# An antibody Fv against archaeal ribonuclease P protein component 1

The target was archaeal ribonuclease P protein component 1, a subunit of the enzyme that trims precursor tRNAs. The site covered several strands and their neighbouring loops and helices, mixing hydrophobic and charged side chains.

Target: MITPYNILRHELIGLDVEIVEASNPSLVGVKGRVVDETRNTLIIEKSNGKEIVVPKDIAVFKFKLGDNKYVKVIGSLLIGRPEDRLKRKIKNIYPY

Starting Fv: VH: QVQLQESGPGLVKPSETLSLTCTVSGFDIEFNALHWVRQAPGKGLEWLGVIYPGDITEYNTPFTSRLTISVDTSKNQFSLKLSSVTAADTAVYYCARGVGTALAHWGQGTLVTVSS VL: EIVLTQSPDFQSVTPKEKVTITCRASQSVSKHLHWYQQKPDQSPKLLIKHASTLVSGIPSRFSGSGSGTDFTLTINSLEAEDAATYYCQQYYDLPWTFGQGTKLEIK

Predicted complex (target, then binder):
Amino acid sequence: MITPYNILRHELIGLDVEIVEASNPSLVGVKGRVVDETRNTLIIEKSNGKEIVVPKDIAVFKFKLGDNKYVKVIGSLLIGRPEDRLKRKIKNIYPY
Amino acid sequence: QVQLQESGPGLVKPSETLSLTCTVSGFDIEFNALHWVRQAPGKGLEWLGVIYPGDITEYNTPFTSRLTISVDTSKNQFSLKLSSVTAADTAVYYCARGVGTALAHWGQGTLVTVSS
Amino acid sequence: EIVLTQSPDFQSVTPKEKVTITCRASQSVSKHLHWYQQKPDQSPKLLIKHASTLVSGIPSRFSGSGSGTDFTLTINSLEAEDAATYYCQQYYDLPWTFGQGTKLEIK
Repeated sequence: MITPYNILRHELIGLDVEIVEASNPSLVGVKGRVVDETRNTLIIEKSNGKEIVVPKDIAVFKFKLGDNKYVKVIGSLLIGRPEDRLKRKIKNIYPY
Repeated sequence: QVQLQESGPGLVKPSETLSLTCTVSGFDIEFNALHWVRQAPGKGLEWLGVIYPGDITEYNTPFTSRLTISVDTSKNQFSLKLSSVTAADTAVYYCARGVGTALAHWGQGTLVTVSS
Repeated sequence: EIVLTQSPDFQSVTPKEKVTITCRASQSVSKHLHWYQQKPDQSPKLLIKHASTLVSGIPSRFSGSGSGTDFTLTINSLEAEDAATYYCQQYYDLPWTFGQGTKLEIK
């Protein structure tokens, strides 16, 4: 079960996501589902089927955790694979 | 429909900078991962690096001090500069578009020979 | 860096036979592995993504399987046009790496 307190330690594939802030303004407001993940990027599939590559450290993401449950995560906290993230303290993660 | 085309000098002298341009069409360059891959004659594929939206780059370890990848969205182009070349840099250079993490579309490749 | 070792380096094969190519990673890459085909004097072509997902437009005789460190590309009934060099590629961690290639020729 993914919670605001363990999301950094969890694989993100399959989560609904929205980009709520980004250094590239064309990315703000993009919604989709995480379909893949690299060390430094998320791959988001939009509703039209197009996949975009989003560098983690340029964006703030809102993930859907369940019915009406969301969390906002500063993307720099998502850098690395889940196993690398297991060592990070939870910071700048908000229930939404 | 999606097309990528490499261009640049086919001959470069040792110690100089290899400079290539990839011209693209059929997709929005701003939202895609853009890669360079090379293949020395008779050898396998070697990933050089990538540029992502927001001008974020990742380079293969041996090239971090010599490689620059950049994008010019107004010209639908991205480029490679590899400084201080030697004969070991002789290869066919490919540009490629990433769709997600996969290199789905490739240019035809351009041979660059490093020779005196 | 993650080293991908393919087997065999070279294989001469008879049409209509089943061909199996393996790729072994020096550490787990989960399913973060793609397969490419490169015919003589051509650019590489994406065949399989995420270890097992066949790319649209690729013949169904191609399939991929595996996870972790051991991956397989299979051609169920080889056709003459499949003579090429095949590469696996991981994107689990930096730098992204390719296997050394497996060359298939037709007898």

All structures and binding effects here came from computation, and none was measured. HC and LC mark the binder's heavy and light chains, each numbered sequentially rather than by an antibody scheme. Each round edited the parent, the best design up to that point.

## Polar contacts in CDR-H2 and CDR-L3

Round 1 changed HC E to R at position 58, where the glutamate hydrogen-bonded to target N40 and rested against it. The variant was predicted to bind far worse and had no reliable pose. In this parent, arginine apparently could not make up for the lost contact.

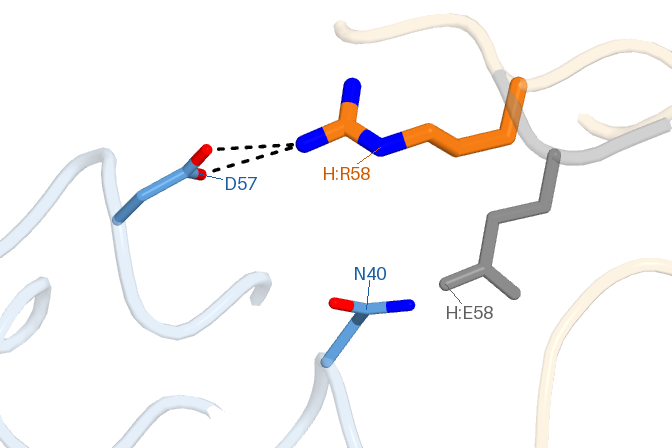
HC E to R at position 58 near target N40 and D57, with the old side chain gray, the new one orange and target residues blue. Only one of the repeated predictions is pictured each time, with dashes for its possible hydrogen bonds; the discussion ignores those that don't recur across predictions.

In round 2, LC D to E at position 93 lengthened a side chain that formed a salt bridge with target R39. By the model, binding became far less likely. No convincing complex emerged, and since the charge was preserved, reach or geometry was the likely problem.

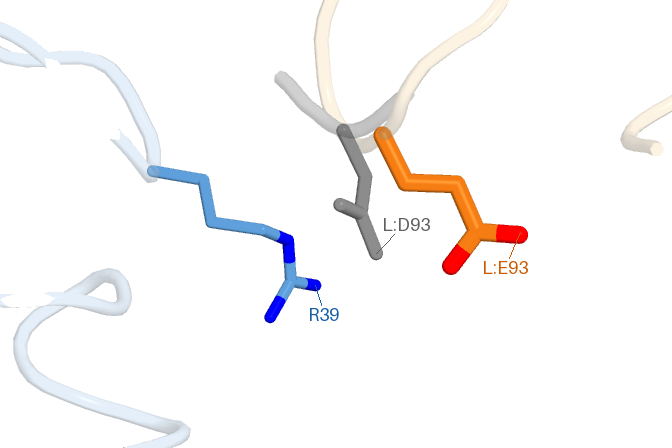
LC D to E at position 93, beside target R39.

## Heavy-chain loops over the strands

HC V99 only grazed target E51, and round 3 made the edit V to Y at position 99. Predicted binding was worse. The binder could not be placed with confidence, perhaps because the ring needed more room than CDR-H3 had.

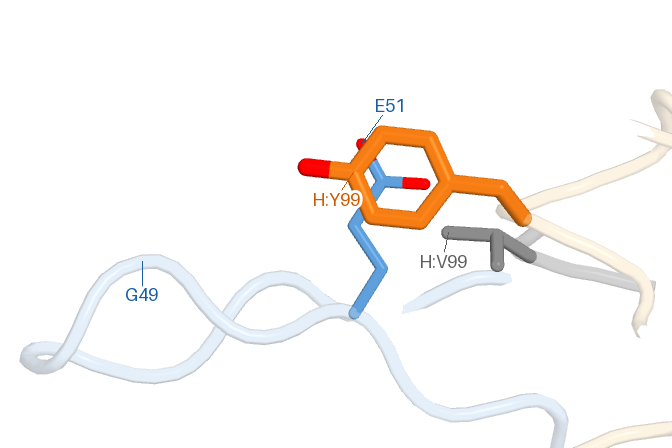
HC V to Y at position 99, with target G49 and E51.

Round 4 tried HC Y to M at position 52, replacing a ring that lay against target T41, V53 and P55. This design was far less likely to bind, by the model, and its pose was uncertain. A flexible methionine probably could not reproduce that broad, flat contact.

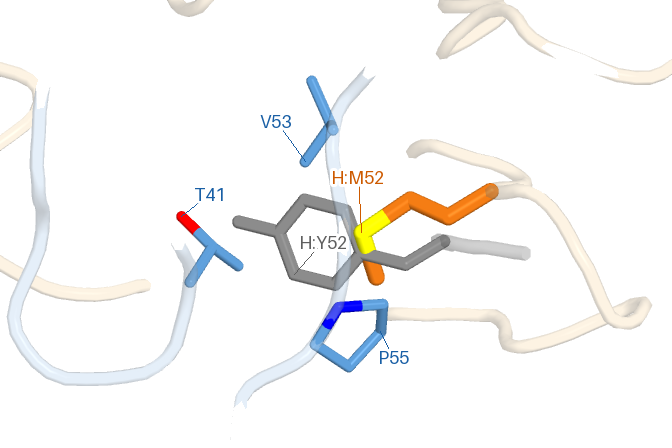
HC Y to M at position 52, with target T41, V53 and P55.

Next, round 5 changed HC G to Y at position 100, where glycine brushed target I43, E51 and V53. The Fv was predicted to bind far worse, with no dependable placement. A backbone this near the strands may have left no space for a ring.

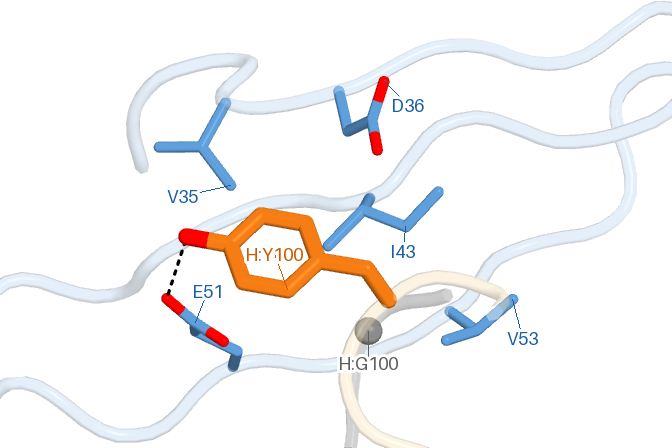
HC G to Y at position 100, among target V35, D36, I43, E51 and V53.

## Around target residues 36 to 40

Round 6 made HC E to S at position 58, shortening the side chain that hydrogen-bonded to target N40. The model rated binding far less likely and gave no trustworthy pose. Serine can hydrogen-bond but was presumably too short here. The starting design remained the parent.

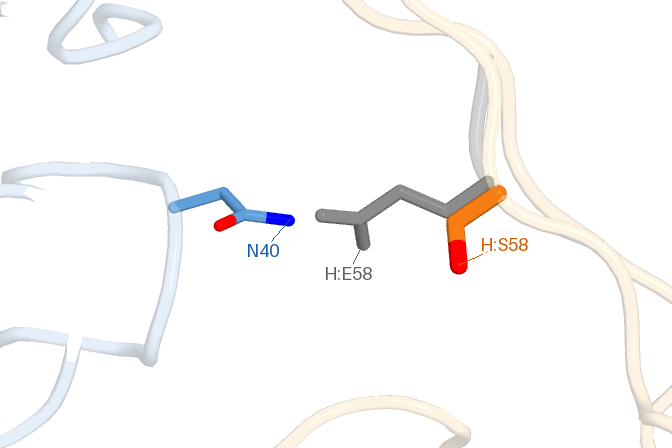
HC E to S at position 58 near target N40, with the variant laid onto the parent's pose.

In round 7, LC Y to S at position 91 removed a tyrosine that leaned on target D36 and hydrogen-bonded to it. The variant was predicted to bind better and became the parent. Serine merely grazed target E37, but HC F31 gained packing with target I52 and a backbone-to-backbone hydrogen bond with target V53, which HC P53 now touched too. HC Y52, E58 and T101 lost their packing against target V53, N40 and I43, respectively. Removing bulk may have let the heavy chain settle more favorably.

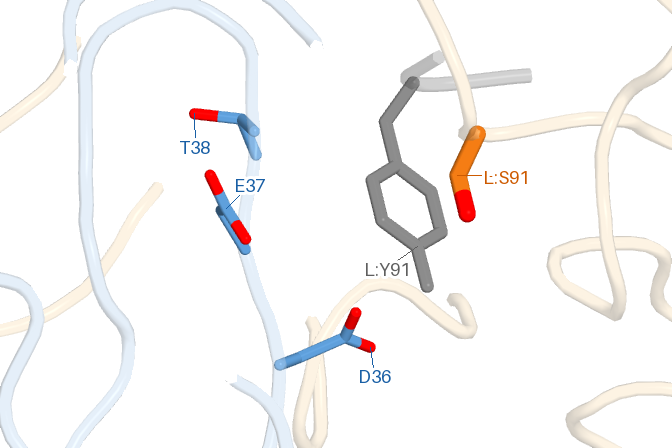
LC Y to S at position 91, with target D36, E37 and T38.

## CDR-H1 and the light-chain loops

Round 8 changed HC A to L at position 33, where alanine scarcely reached target V53. Predicted binding was about the same, so the parent was kept. Leucine packed against that valine and HC Y52 gained a hydrogen bond to target N40; the contacts did not explain why neither helped.

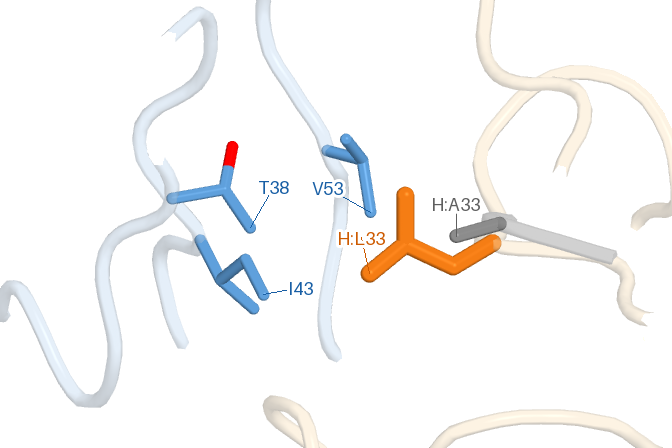
HC A to L at position 33, with target T38, I43 and V53.

Round 9 combined LC S to E at position 30 with LC W to F at position 96. The serine hydrogen-bonded to target E11, while the tryptophan lightly touched target T38. Together the edits made binding far less likely, by the model, and left the pose unresolved. Repulsion between glutamates or lost support from the larger ring were both plausible, but neither edit was tested alone.

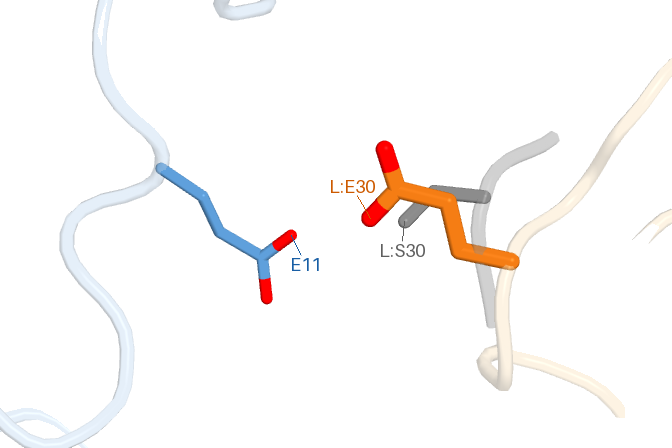
LC S to E at position 30, beside target E11.

Round 10 repeated LC D to E at position 93. The aspartate now bridged to target R39, contacted R81 and lay near the like-charged D84. Again the variant was predicted to bind far worse and lacked a credible pose, suggesting that the extra methylene fitted poorly in both parents.

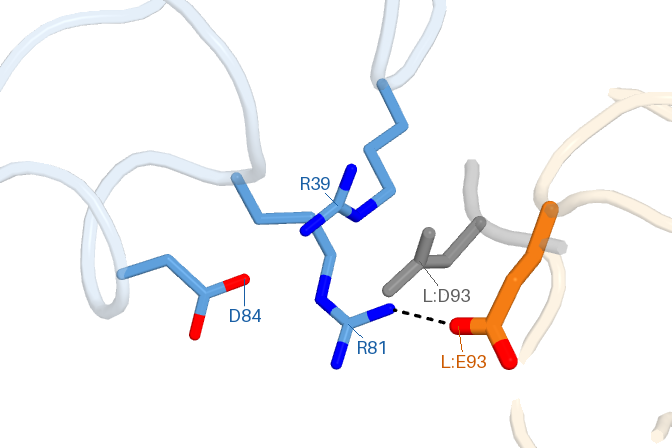
LC D to E at position 93, with target R39, R81 and D84.

## CDR-H2 along target residues 52 to 58

Round 11 revisited HC E to R at position 58, where the glutamate retained only its hydrogen bond to target N40. This time the design was more likely to bind, by the model, and became the parent. The pose shifted, and arginine formed a salt bridge with target D57. HC Y52 gained packing against target V53 and P55, while HC P53 moved from target V53 to I52. Backbone hydrogen bonds from HC F31 to target V53 and HC G100 to target E51 were lost. Only LC S91 distinguished this variant from round 1's, so the serine probably allowed a pose that suited arginine.

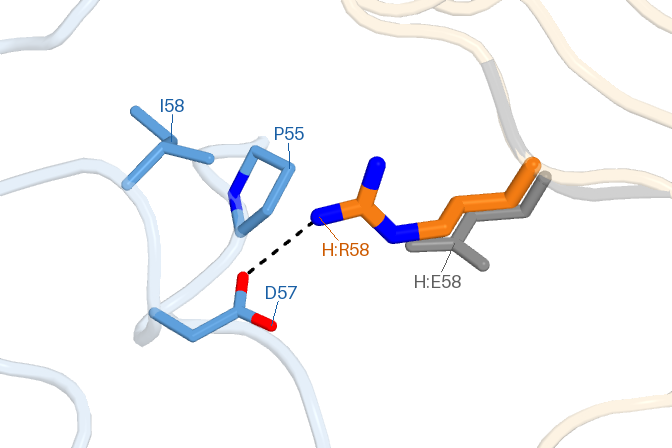
HC E to R at position 58 near target P55, D57 and I58, with the old binder laid onto the new pose.

In round 12, HC P to K at position 53 replaced the proline resting on target I52. Binding was predicted to be far worse, and no clear pose remained. Lysine likely loosened the loop while bringing charge to a hydrophobic contact.

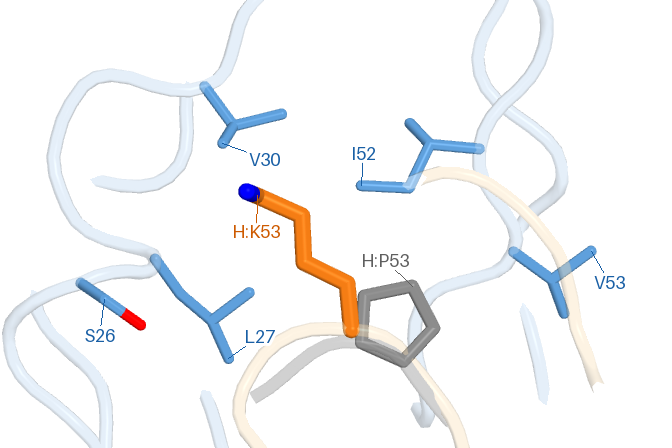
HC P to K at position 53, with target S26, L27, V30, I52 and V53.

Round 13 altered the partner of target D57 in the salt bridge, with HC R to K at position 58. The model made this variant far less likely to bind and could not place it reliably. Positive charge alone seemed insufficient; arginine's reach and forked guanidinium group may have mattered.

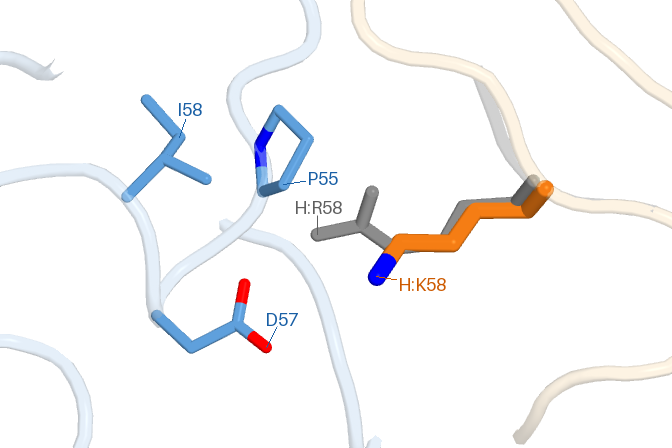
HC R to K at position 58 near target P55, D57 and I58, with the variant laid onto the parent's pose.

## The charged rim and CDR-H3

Round 14 changed HC F to E at position 31, whose ring by now only skimmed target E51 and I52. The design was predicted to bind better, and the edit was carried forward. Glutamate formed a salt bridge with target K46, probably a better use of the position than a loosely packed ring.

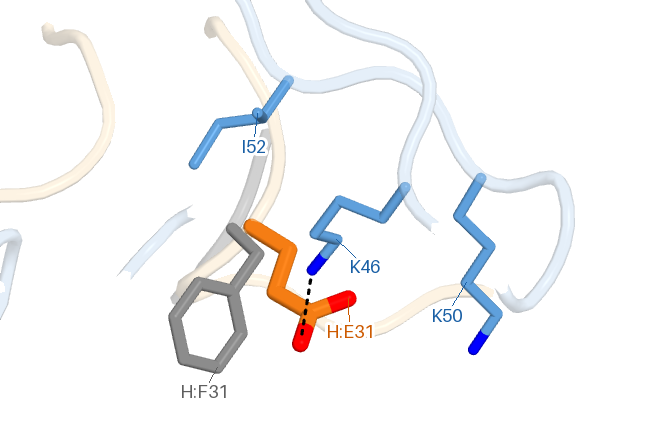
HC F to E at position 31, with target K46, K50 and I52.

Round 15 paired HC G to Q at position 98 with LC S to N at position 30; neither old residue had a persistent target contact. By the model, binding became more likely, and both edits were kept. The glutamine brushed target V53, the asparagine brushed target R81, and HC A33 now packed against target V53. A snugger fit may have helped, though neither edit could be credited alone.

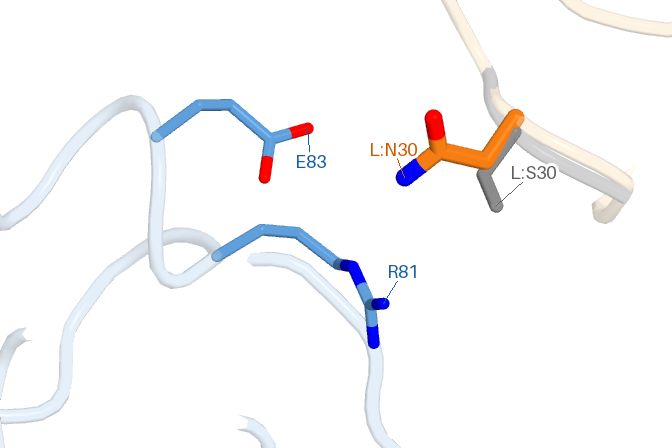
LC S to N at position 30, with target R81 and E83.

## The whole interface

The best design came from round 15 and was predicted to bind far better than the start, with a confidently modelled interface. It carried HC E31, R58 and Q98 and LC N30 and S91.

Final Fv: VH: QVQLQESGPGLVKPSETLSLTCTVSGFDIEENALHWVRQAPGKGLEWLGVIYPGDITRYNTPFTSRLTISVDTSKNQFSLKLSSVTAADTAVYYCARQVGTALAHWGQGTLVTVSS VL: EIVLTQSPDFQSVTPKEKVTITCRASQSVNKHLHWYQQKPDQSPKLLIKHASTLVSGIPSRFSGSGSGTDFTLTINSLEAEDAATYYCQQSYDLPWTFGQGTKLEIK

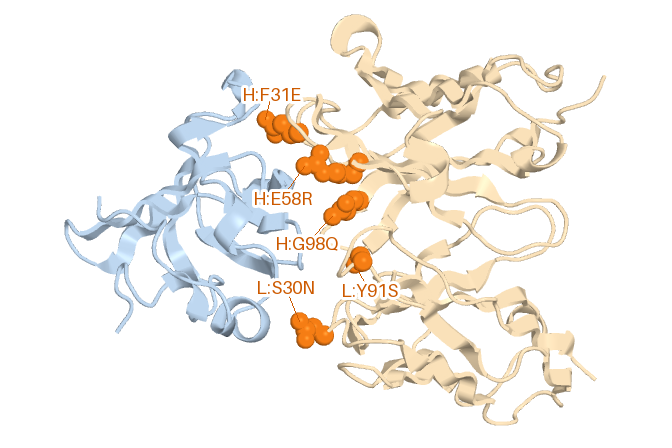
The final complex, with the target pale blue, the binder pale orange and side chains that differ from the start as orange spheres.

The predictions favored a closely packed core: aromatic HC Y52 over target T41, V53 and P55, rigid HC P53 against target I52, and hydrophobic HC I56 against target P55 and I58. LC Y92, never varied, covered target T38, R39 and R81. Around these, they favored salt bridges from HC E31 to target K46, HC R58 to target D57 and LC D93 to target R39, with the HC arginine favored only alongside the small LC S91.

They argued against tyrosine at HC 99 or 100, methionine at HC 52, lysine at HC 53 and the pairing of LC E30 with F96. Even charge-preserving swaps at LC D93 and HC R58 were disfavored, suggesting that this target needed side chains matched in length and shape as well as charge.